# Nanobody variants against a PBDC1 homolog

The target is a PBDC1 homolog from the fungal group Ustilaginomycotina. The binder, a 125-residue nanobody, meets it at a mixed nonpolar and polar site formed by helices, strand residues and a loop.

Target sequence: MSLSTFDPNQAQNLPEIEKQIAVRCVEHAQTYWSLLQKVRGSALRLTKLDNDIYSDFEQTFPELASSDDAIRKIDEDAMKSPAGKEKWRNFIMKYEKTVADYNFGTLIRTDASDEYTQDNTIFLTRFQFYVFEIARCRRGMNDWVFHQARKEKSENAAK

Starting nanobody: DVQLVESGGGLVQPGGSLRLSCAASGFTFSLRSMGWFRQAPGKEREFIGAIQAGGGITYYAVSEKGRFTISRDNSKNTLYLQMNSLRPEDTAVYYCAAAREYTLRPSRPKDYAYWGQGTLVTVSS

All structures and effects on binding are computed estimates, untested by experiment. Numbering is sequential along each chain and follows no antibody scheme. Each candidate is built from, and compared with, the best design so far.

## Tyr102Gln

Tyr102, in the binder's CDR3, rests against target Pro8, Leu107 and Thr121, and the first candidate replaces it with glutamine. Predicted affinity declines steeply from that of the starting design. The variant has no reliable bound arrangement, so its contacts are unknown. A flexible amide probably cannot cover this largely nonpolar patch as an aromatic ring does.

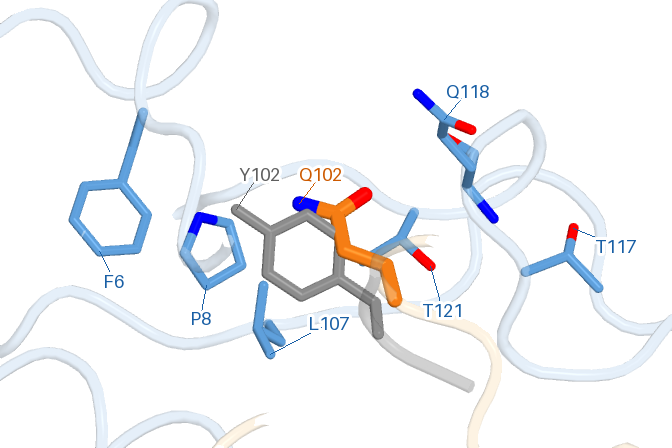
Tyr102Gln, with the old side chain in gray, the new one in orange, and target residues including Pro8, Leu107 and Thr121 in blue. Dashes in these pictures mark polar contacts in a single prediction; the text follows the consensus of the predictions, so the two can differ.

## Gln52Ser, Gly54Pro and Tyr102Val

In CDR2, Gln52, which lies against target Gln30, becomes serine, and Gly54, which grazes target Val23 and Glu27, becomes proline. Binder Tyr102 becomes valine. Relative to the starting design, these mutations greatly weaken the modeled association, and no dependable pose emerges. Shorter side chains and a constrained CDR2 backbone could each contribute.

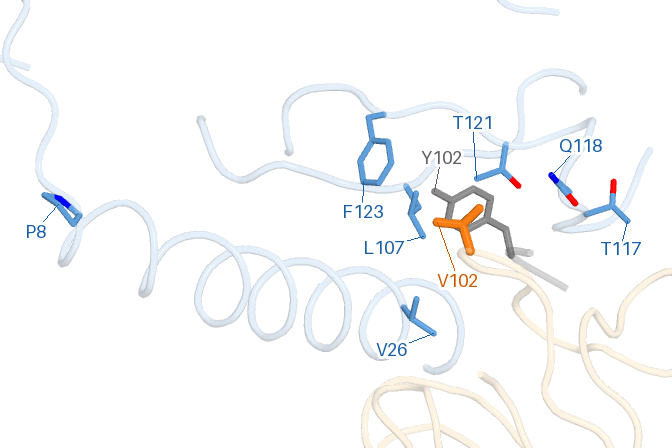
Tyr102Val among target residues including Pro8, Leu107, Thr121 and Phe123.

## Leu31Phe

Leu31 in CDR1 sits against Ala22 and Val23 on a target helix. The thing to know about swapping it for phenylalanine is that the predicted interaction becomes far weaker. The binder cannot be placed with confidence. Both side chains are hydrophobic, so the likely problem is shape, with a large, rigid ring fitting poorly so close to the helix.

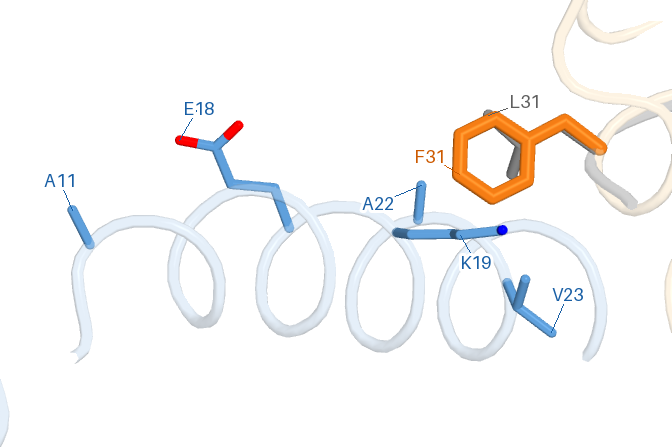
Leu31Phe beside target Lys19, Ala22 and Val23.

## Leu31Asp, Ser33His and Tyr102Gly

This candidate puts an acid at the binder's helix-facing Leu31, removes the Tyr102 side chain, and introduces histidine at CDR1 Ser33, which has no lasting target contact. It is expected to bind far more weakly than the starting design. No convincing complex forms. Burying a charge and losing the ring are both plausible costs, though their effects cannot be separated.

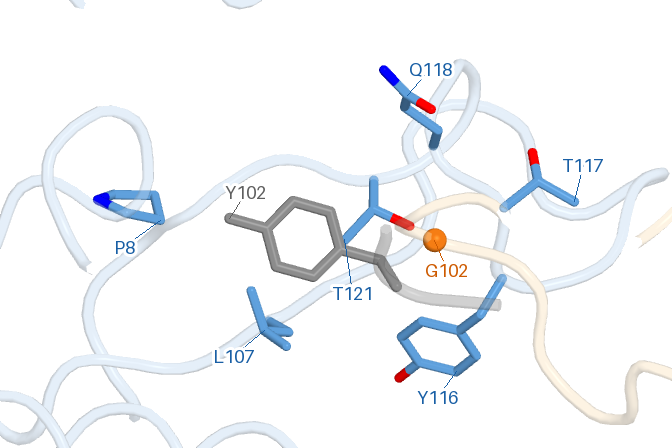
Tyr102Gly laid onto the earlier design's pose, near target Pro8, Leu107 and Thr121.

## Tyr102Val

Here valine alone replaces the binder ring that covers target Pro8, Leu107 and Thr121. Computed affinity falls far below that of the starting design, again without a trustworthy pose. This mutation is therefore damaging even without the earlier CDR2 changes. Hydrophobicity alone seems insufficient, presumably because valine lacks tyrosine's reach.

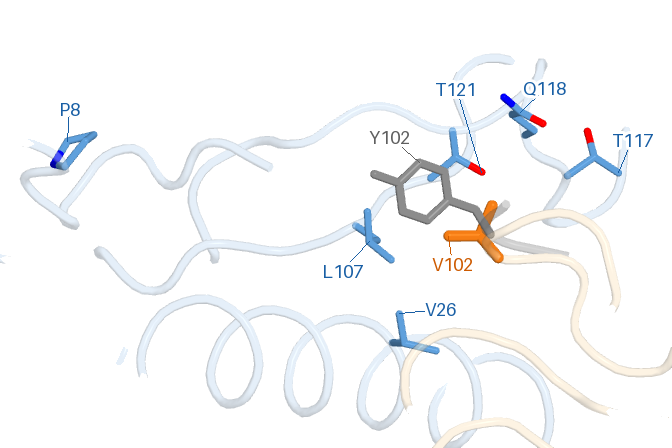
Tyr102Val with target Pro8, Val26, Leu107 and Thr121.

## Leu31Tyr and Tyr102His

Binder Leu31, against target Ala22 and Val23, becomes tyrosine, while Tyr102, over the target's Leu107 patch, becomes histidine. Relative to the starting design, the pair sharply weakens the predicted association and leaves the placement uncertain. Tyrosine may crowd the helix, as suspected for phenylalanine, and histidine may be too small and polar for the patch. The starting nanobody remains the best design so far.

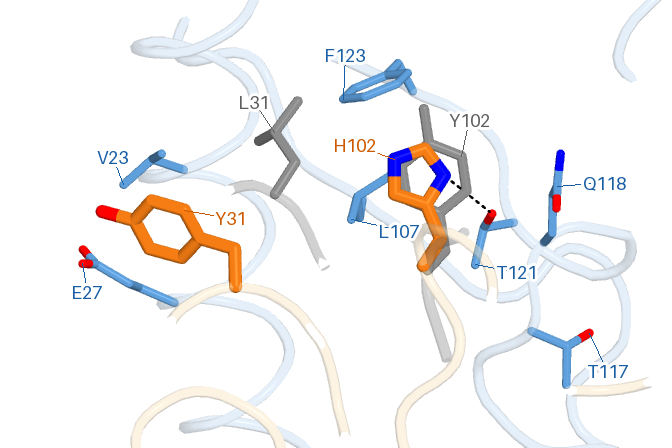
Leu31Tyr and Tyr102His with target residues including Val23, Glu27, Leu107 and Thr121.

## Arg32Tyr, Gly54Leu and Glu101Pro

Arg32 in CDR1 has no steady partner, Gly54 only brushes the target helix, and Glu101 in CDR3 lies against target Gln118, their backbones hydrogen-bonded. Changing them to tyrosine, leucine and proline, respectively, greatly strengthens the modeled interaction. All three mutations are carried forward.

Tyr32 now meets target Ala11, and Leu54 covers target Val23, Val26 and Glu27. Pro101 keeps the Gln118 interactions and adds target Pro8 and Asn9. Elsewhere, binder Thr28 and Thr103 hydrogen-bond to the backbones of target Leu14 and Gln118, respectively, and binder Arg100 settles against Gln118, while framework Val62 loses target Asn156. Leucine filling the space beside the helix is an attractive explanation, but no mutation is isolated here.

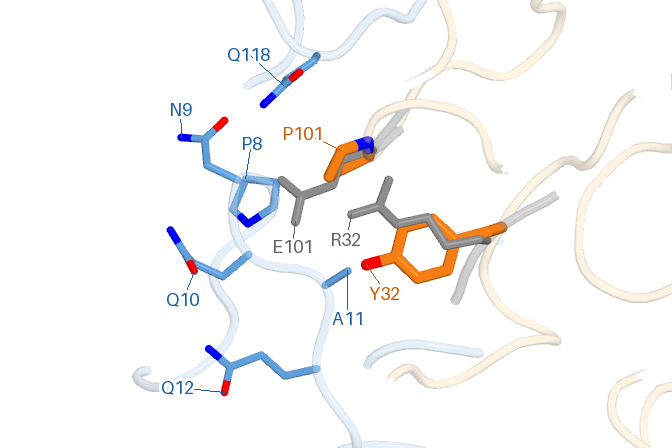
Glu101Pro and Arg32Tyr near target Pro8, Asn9, Ala11 and Gln118.

## Tyr32Arg

Binder Tyr32, resting on target Ala11, returns to arginine. This variant is expected to bind more strongly than the best design so far, and it takes over that role. Arg32 only skims target Gln10 and Ala11, so the contacts do not explain the improvement. The result does suggest that the preceding gain comes from Leu54, Pro101 or both.

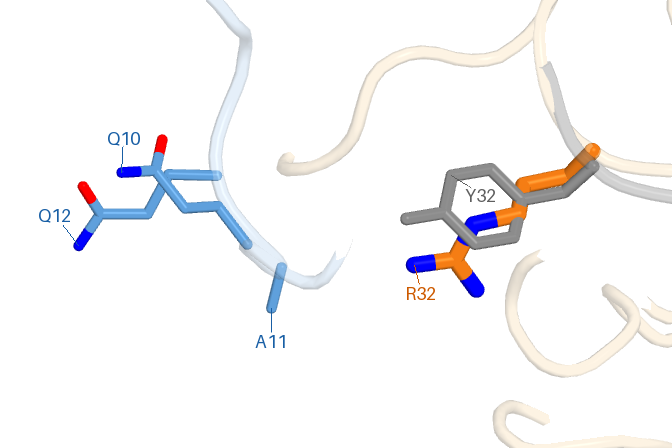
Tyr32Arg beside target Gln10, Ala11 and Gln12.

## Gly26Val and Ala53His

Valine replaces CDR1 Gly26, which lightly touches target Ala11, Gln12 and Asn13. Histidine replaces CDR2 Ala53, whose backbone hydrogen-bonds to target Gln30. Predicted affinity drops far below that of the best design so far, and no reliable pose remains. Either position may lack room for a larger residue, and the glycine may permit a loop shape that valine resists.

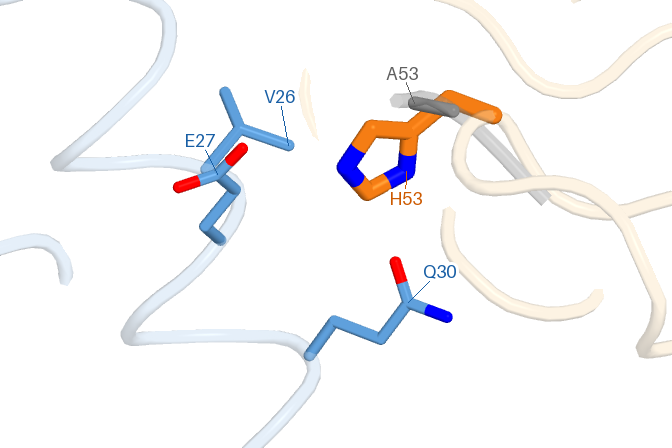
Ala53His near target Val26, Glu27 and Gln30.

## Gln52Ser, Leu54Gly and Tyr102Val

Three binder residues shrink: Gln52 beside target Gln30, Leu54 on the target helix, and Tyr102, which here touches target Phe123 as well as its earlier partners. Relative to the best design so far, the computed association is much weaker, with no settled binding geometry. Tyr102Val could account for this, given its effect alone, and losing the leucine may add to the cost.

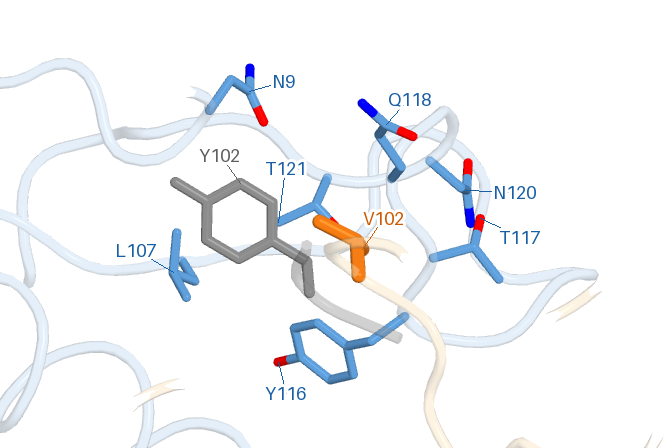
Tyr102Val superimposed on the earlier design's pose, with target Leu107, Gln118 and Thr121.

## Leu54Pro, Pro101Glu and Thr103Ser

Binder Leu54, on target Val23, Val26 and Glu27, becomes proline. Pro101, against target Asn9 and Gln118, reverts to glutamate, and CDR3 Thr103, loosely touching target Tyr116 through Gln118, becomes serine. The thing to know about this set is that it severely weakens the predicted interaction. Without a credible pose the cause is uncertain, but both residues retained from the earlier gain are gone, and proline may distort CDR2.

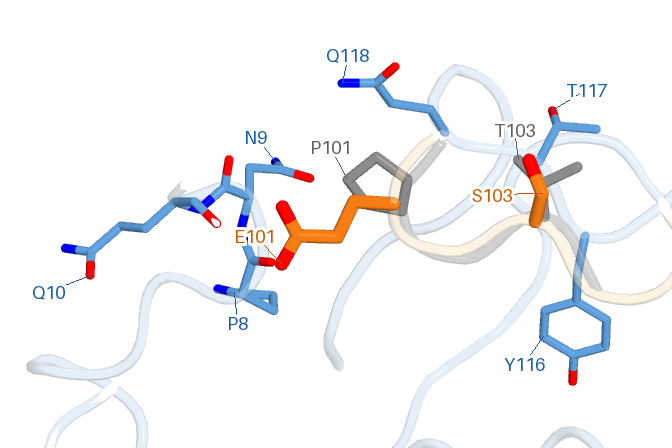
Pro101Glu and Thr103Ser laid onto the earlier design's pose, near target Asn9, Tyr116, Thr117 and Gln118.

## Ser107Arg

Ser107 in CDR3, which makes no consistent target contact, becomes arginine. The variant is predicted to bind more strongly than the best design so far, and the mutation is kept. Arg107 forms a salt bridge with target Glu115. The long, positive side chain apparently reaches an acid that serine cannot, and as the only change it earns the credit.

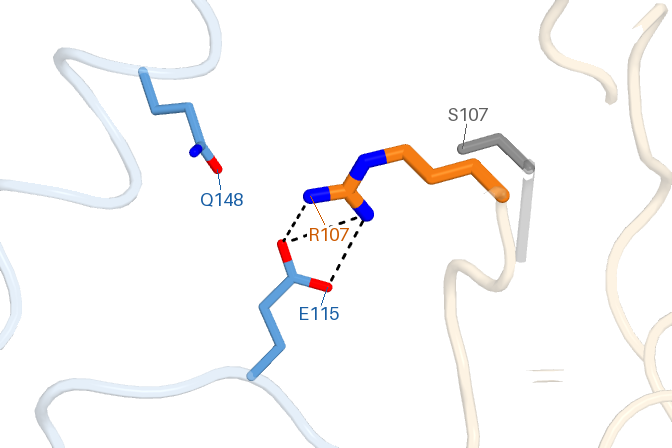
Ser107Arg with target Glu115 and Gln148.

## Ser30Ile and Pro101Lys

Ser30 in CDR1, just within reach of target Lys19, becomes isoleucine. Binder Pro101, which contacts target Gln118 and pairs with its backbone, becomes lysine. Modeled affinity improves over the best design so far, and both mutations are carried forward.

Ile30 still only grazes Lys19. Lys101 keeps the Gln118 contacts and adds a hydrogen bond to that residue from its own backbone, while binder Leu54 extends onto target Gln30. Restoring the backbone NH that proline lacks may matter more than adding charge, although a contribution from Ile30 cannot be excluded.

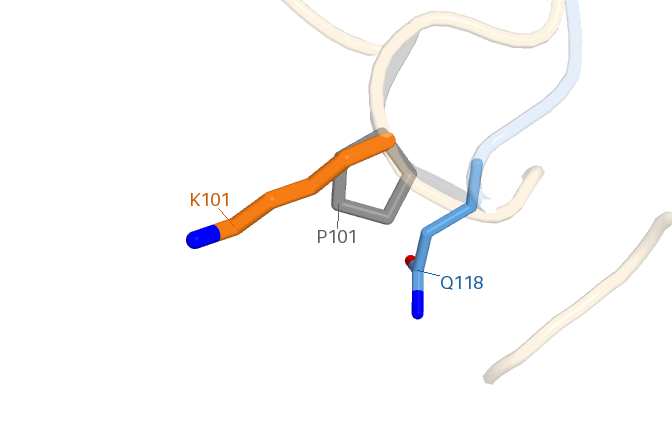
Pro101Lys beside target Gln118.

## Gln52Thr, Arg100Gly and Lys101Pro

Binder Gln52, now in marginal contact with target Gln30, becomes threonine. Glycine replaces CDR3 Arg100, which lies against target Gln118 and forms a salt bridge with target Asp119. Binder Lys101, hydrogen-bonded to Gln118, returns to proline. Relative to the best design so far, the mutations weaken the predicted association and are not kept.

Thr52 remains marginal, Gly100 scarcely reaches Gln118, and Pro101 touches it without hydrogen bonding. The lost salt bridge and backbone bonds are the likely cost. Proline maintains backbone pairing in earlier candidates, so the flexible neighboring glycine may share responsibility for that loss.

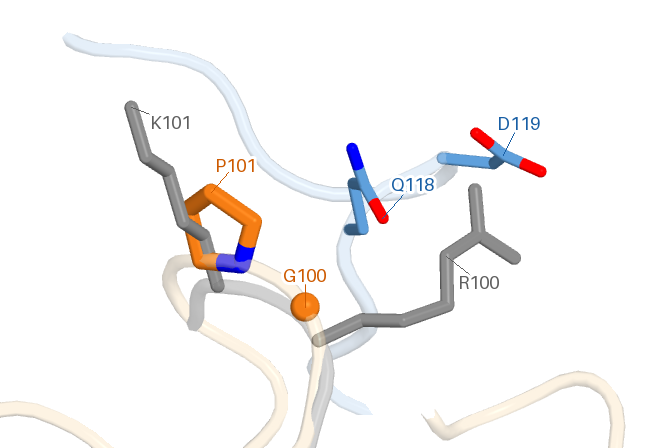
Lys101Pro and Arg100Gly with target Gln118 and Asp119.

## Leu54Gly and Thr103His

Binder Leu54, spanning target Val23, Val26, Glu27 and Gln30, becomes glycine. Binder Thr103, which contacts target Thr117 and hydrogen-bonds to the Gln118 backbone, becomes histidine. This variant is expected to bind far more weakly than the best design so far and is set aside.

Gly54 makes only glancing contact with Val23 and Glu27. His103 stays against Thr117 but loses the hydrogen bond, and binder Leu104 loses its backbone pairing with target Tyr116. Binder Ile30 gains contact with target Lys19 and Val23, and framework Val62 shifts from target Lys159 to Asn156. These adjustments apparently cannot offset an uncovered helix and a loosened CDR3.

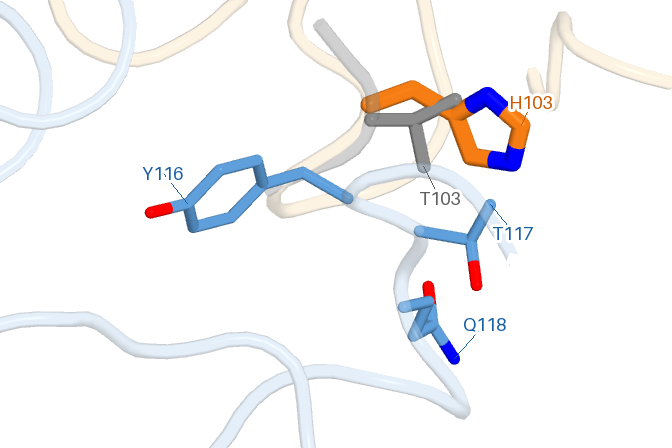
Thr103His alongside target Tyr116, Thr117 and Gln118.

## Ser30Ile, Gly54Leu, Glu101Lys and Ser107Arg together

The best design overall carries these four mutations. Its interface is modeled with confidence, and it is predicted to bind far more strongly than the starting nanobody.

Final sequence: DVQLVESGGGLVQPGGSLRLSCAASGFTFILRSMGWFRQAPGKEREFIGAIQALGGITYYAVSEKGRFTISRDNSKNTLYLQMNSLRPEDTAVYYCAAARKYTLRPRRPKDYAYWGQGTLVTVSS

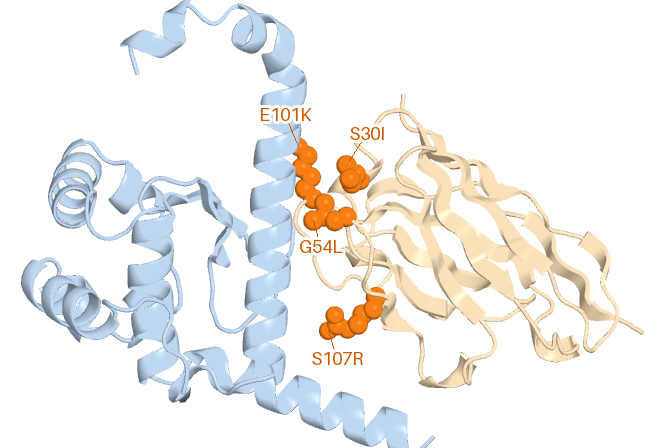
The whole final complex, with the target in pale blue, the binder in pale orange, and side chains that differ from the start as orange spheres.

## What this target wants from a binder

On the target helix, the predictions favor aliphatic side chains: binder Leu31 against Ala22 and Val23, Leu54 across Val23 to Gln30, and Leu104 against Ala29 and Gln30. Leu54 is only varied alongside other mutations, and Leu104 is never varied. Over target Leu107 and Thr121, they favor tyrosine at binder position 102 above every replacement tried.

Along the target loop, they favor a CDR3 that hydrogen-bonds to Gln118 through the backbone at 101 and threonine at 103, and to Tyr116 through the backbone at 104. Around these, binder Arg100, Arg105 and Arg107 pair with target Asp119, Glu152 and Glu115, respectively, with the clearest evidence for Arg107.

The predictions argue against smaller residues at binder position 102, phenylalanine at 31, and tyrosine in place of Arg32. On evidence from combined mutations only, they also disfavor tyrosine or aspartate at 31, glycine or proline at 54, added bulk at 26 and 53, and replacing Arg100 or Thr103.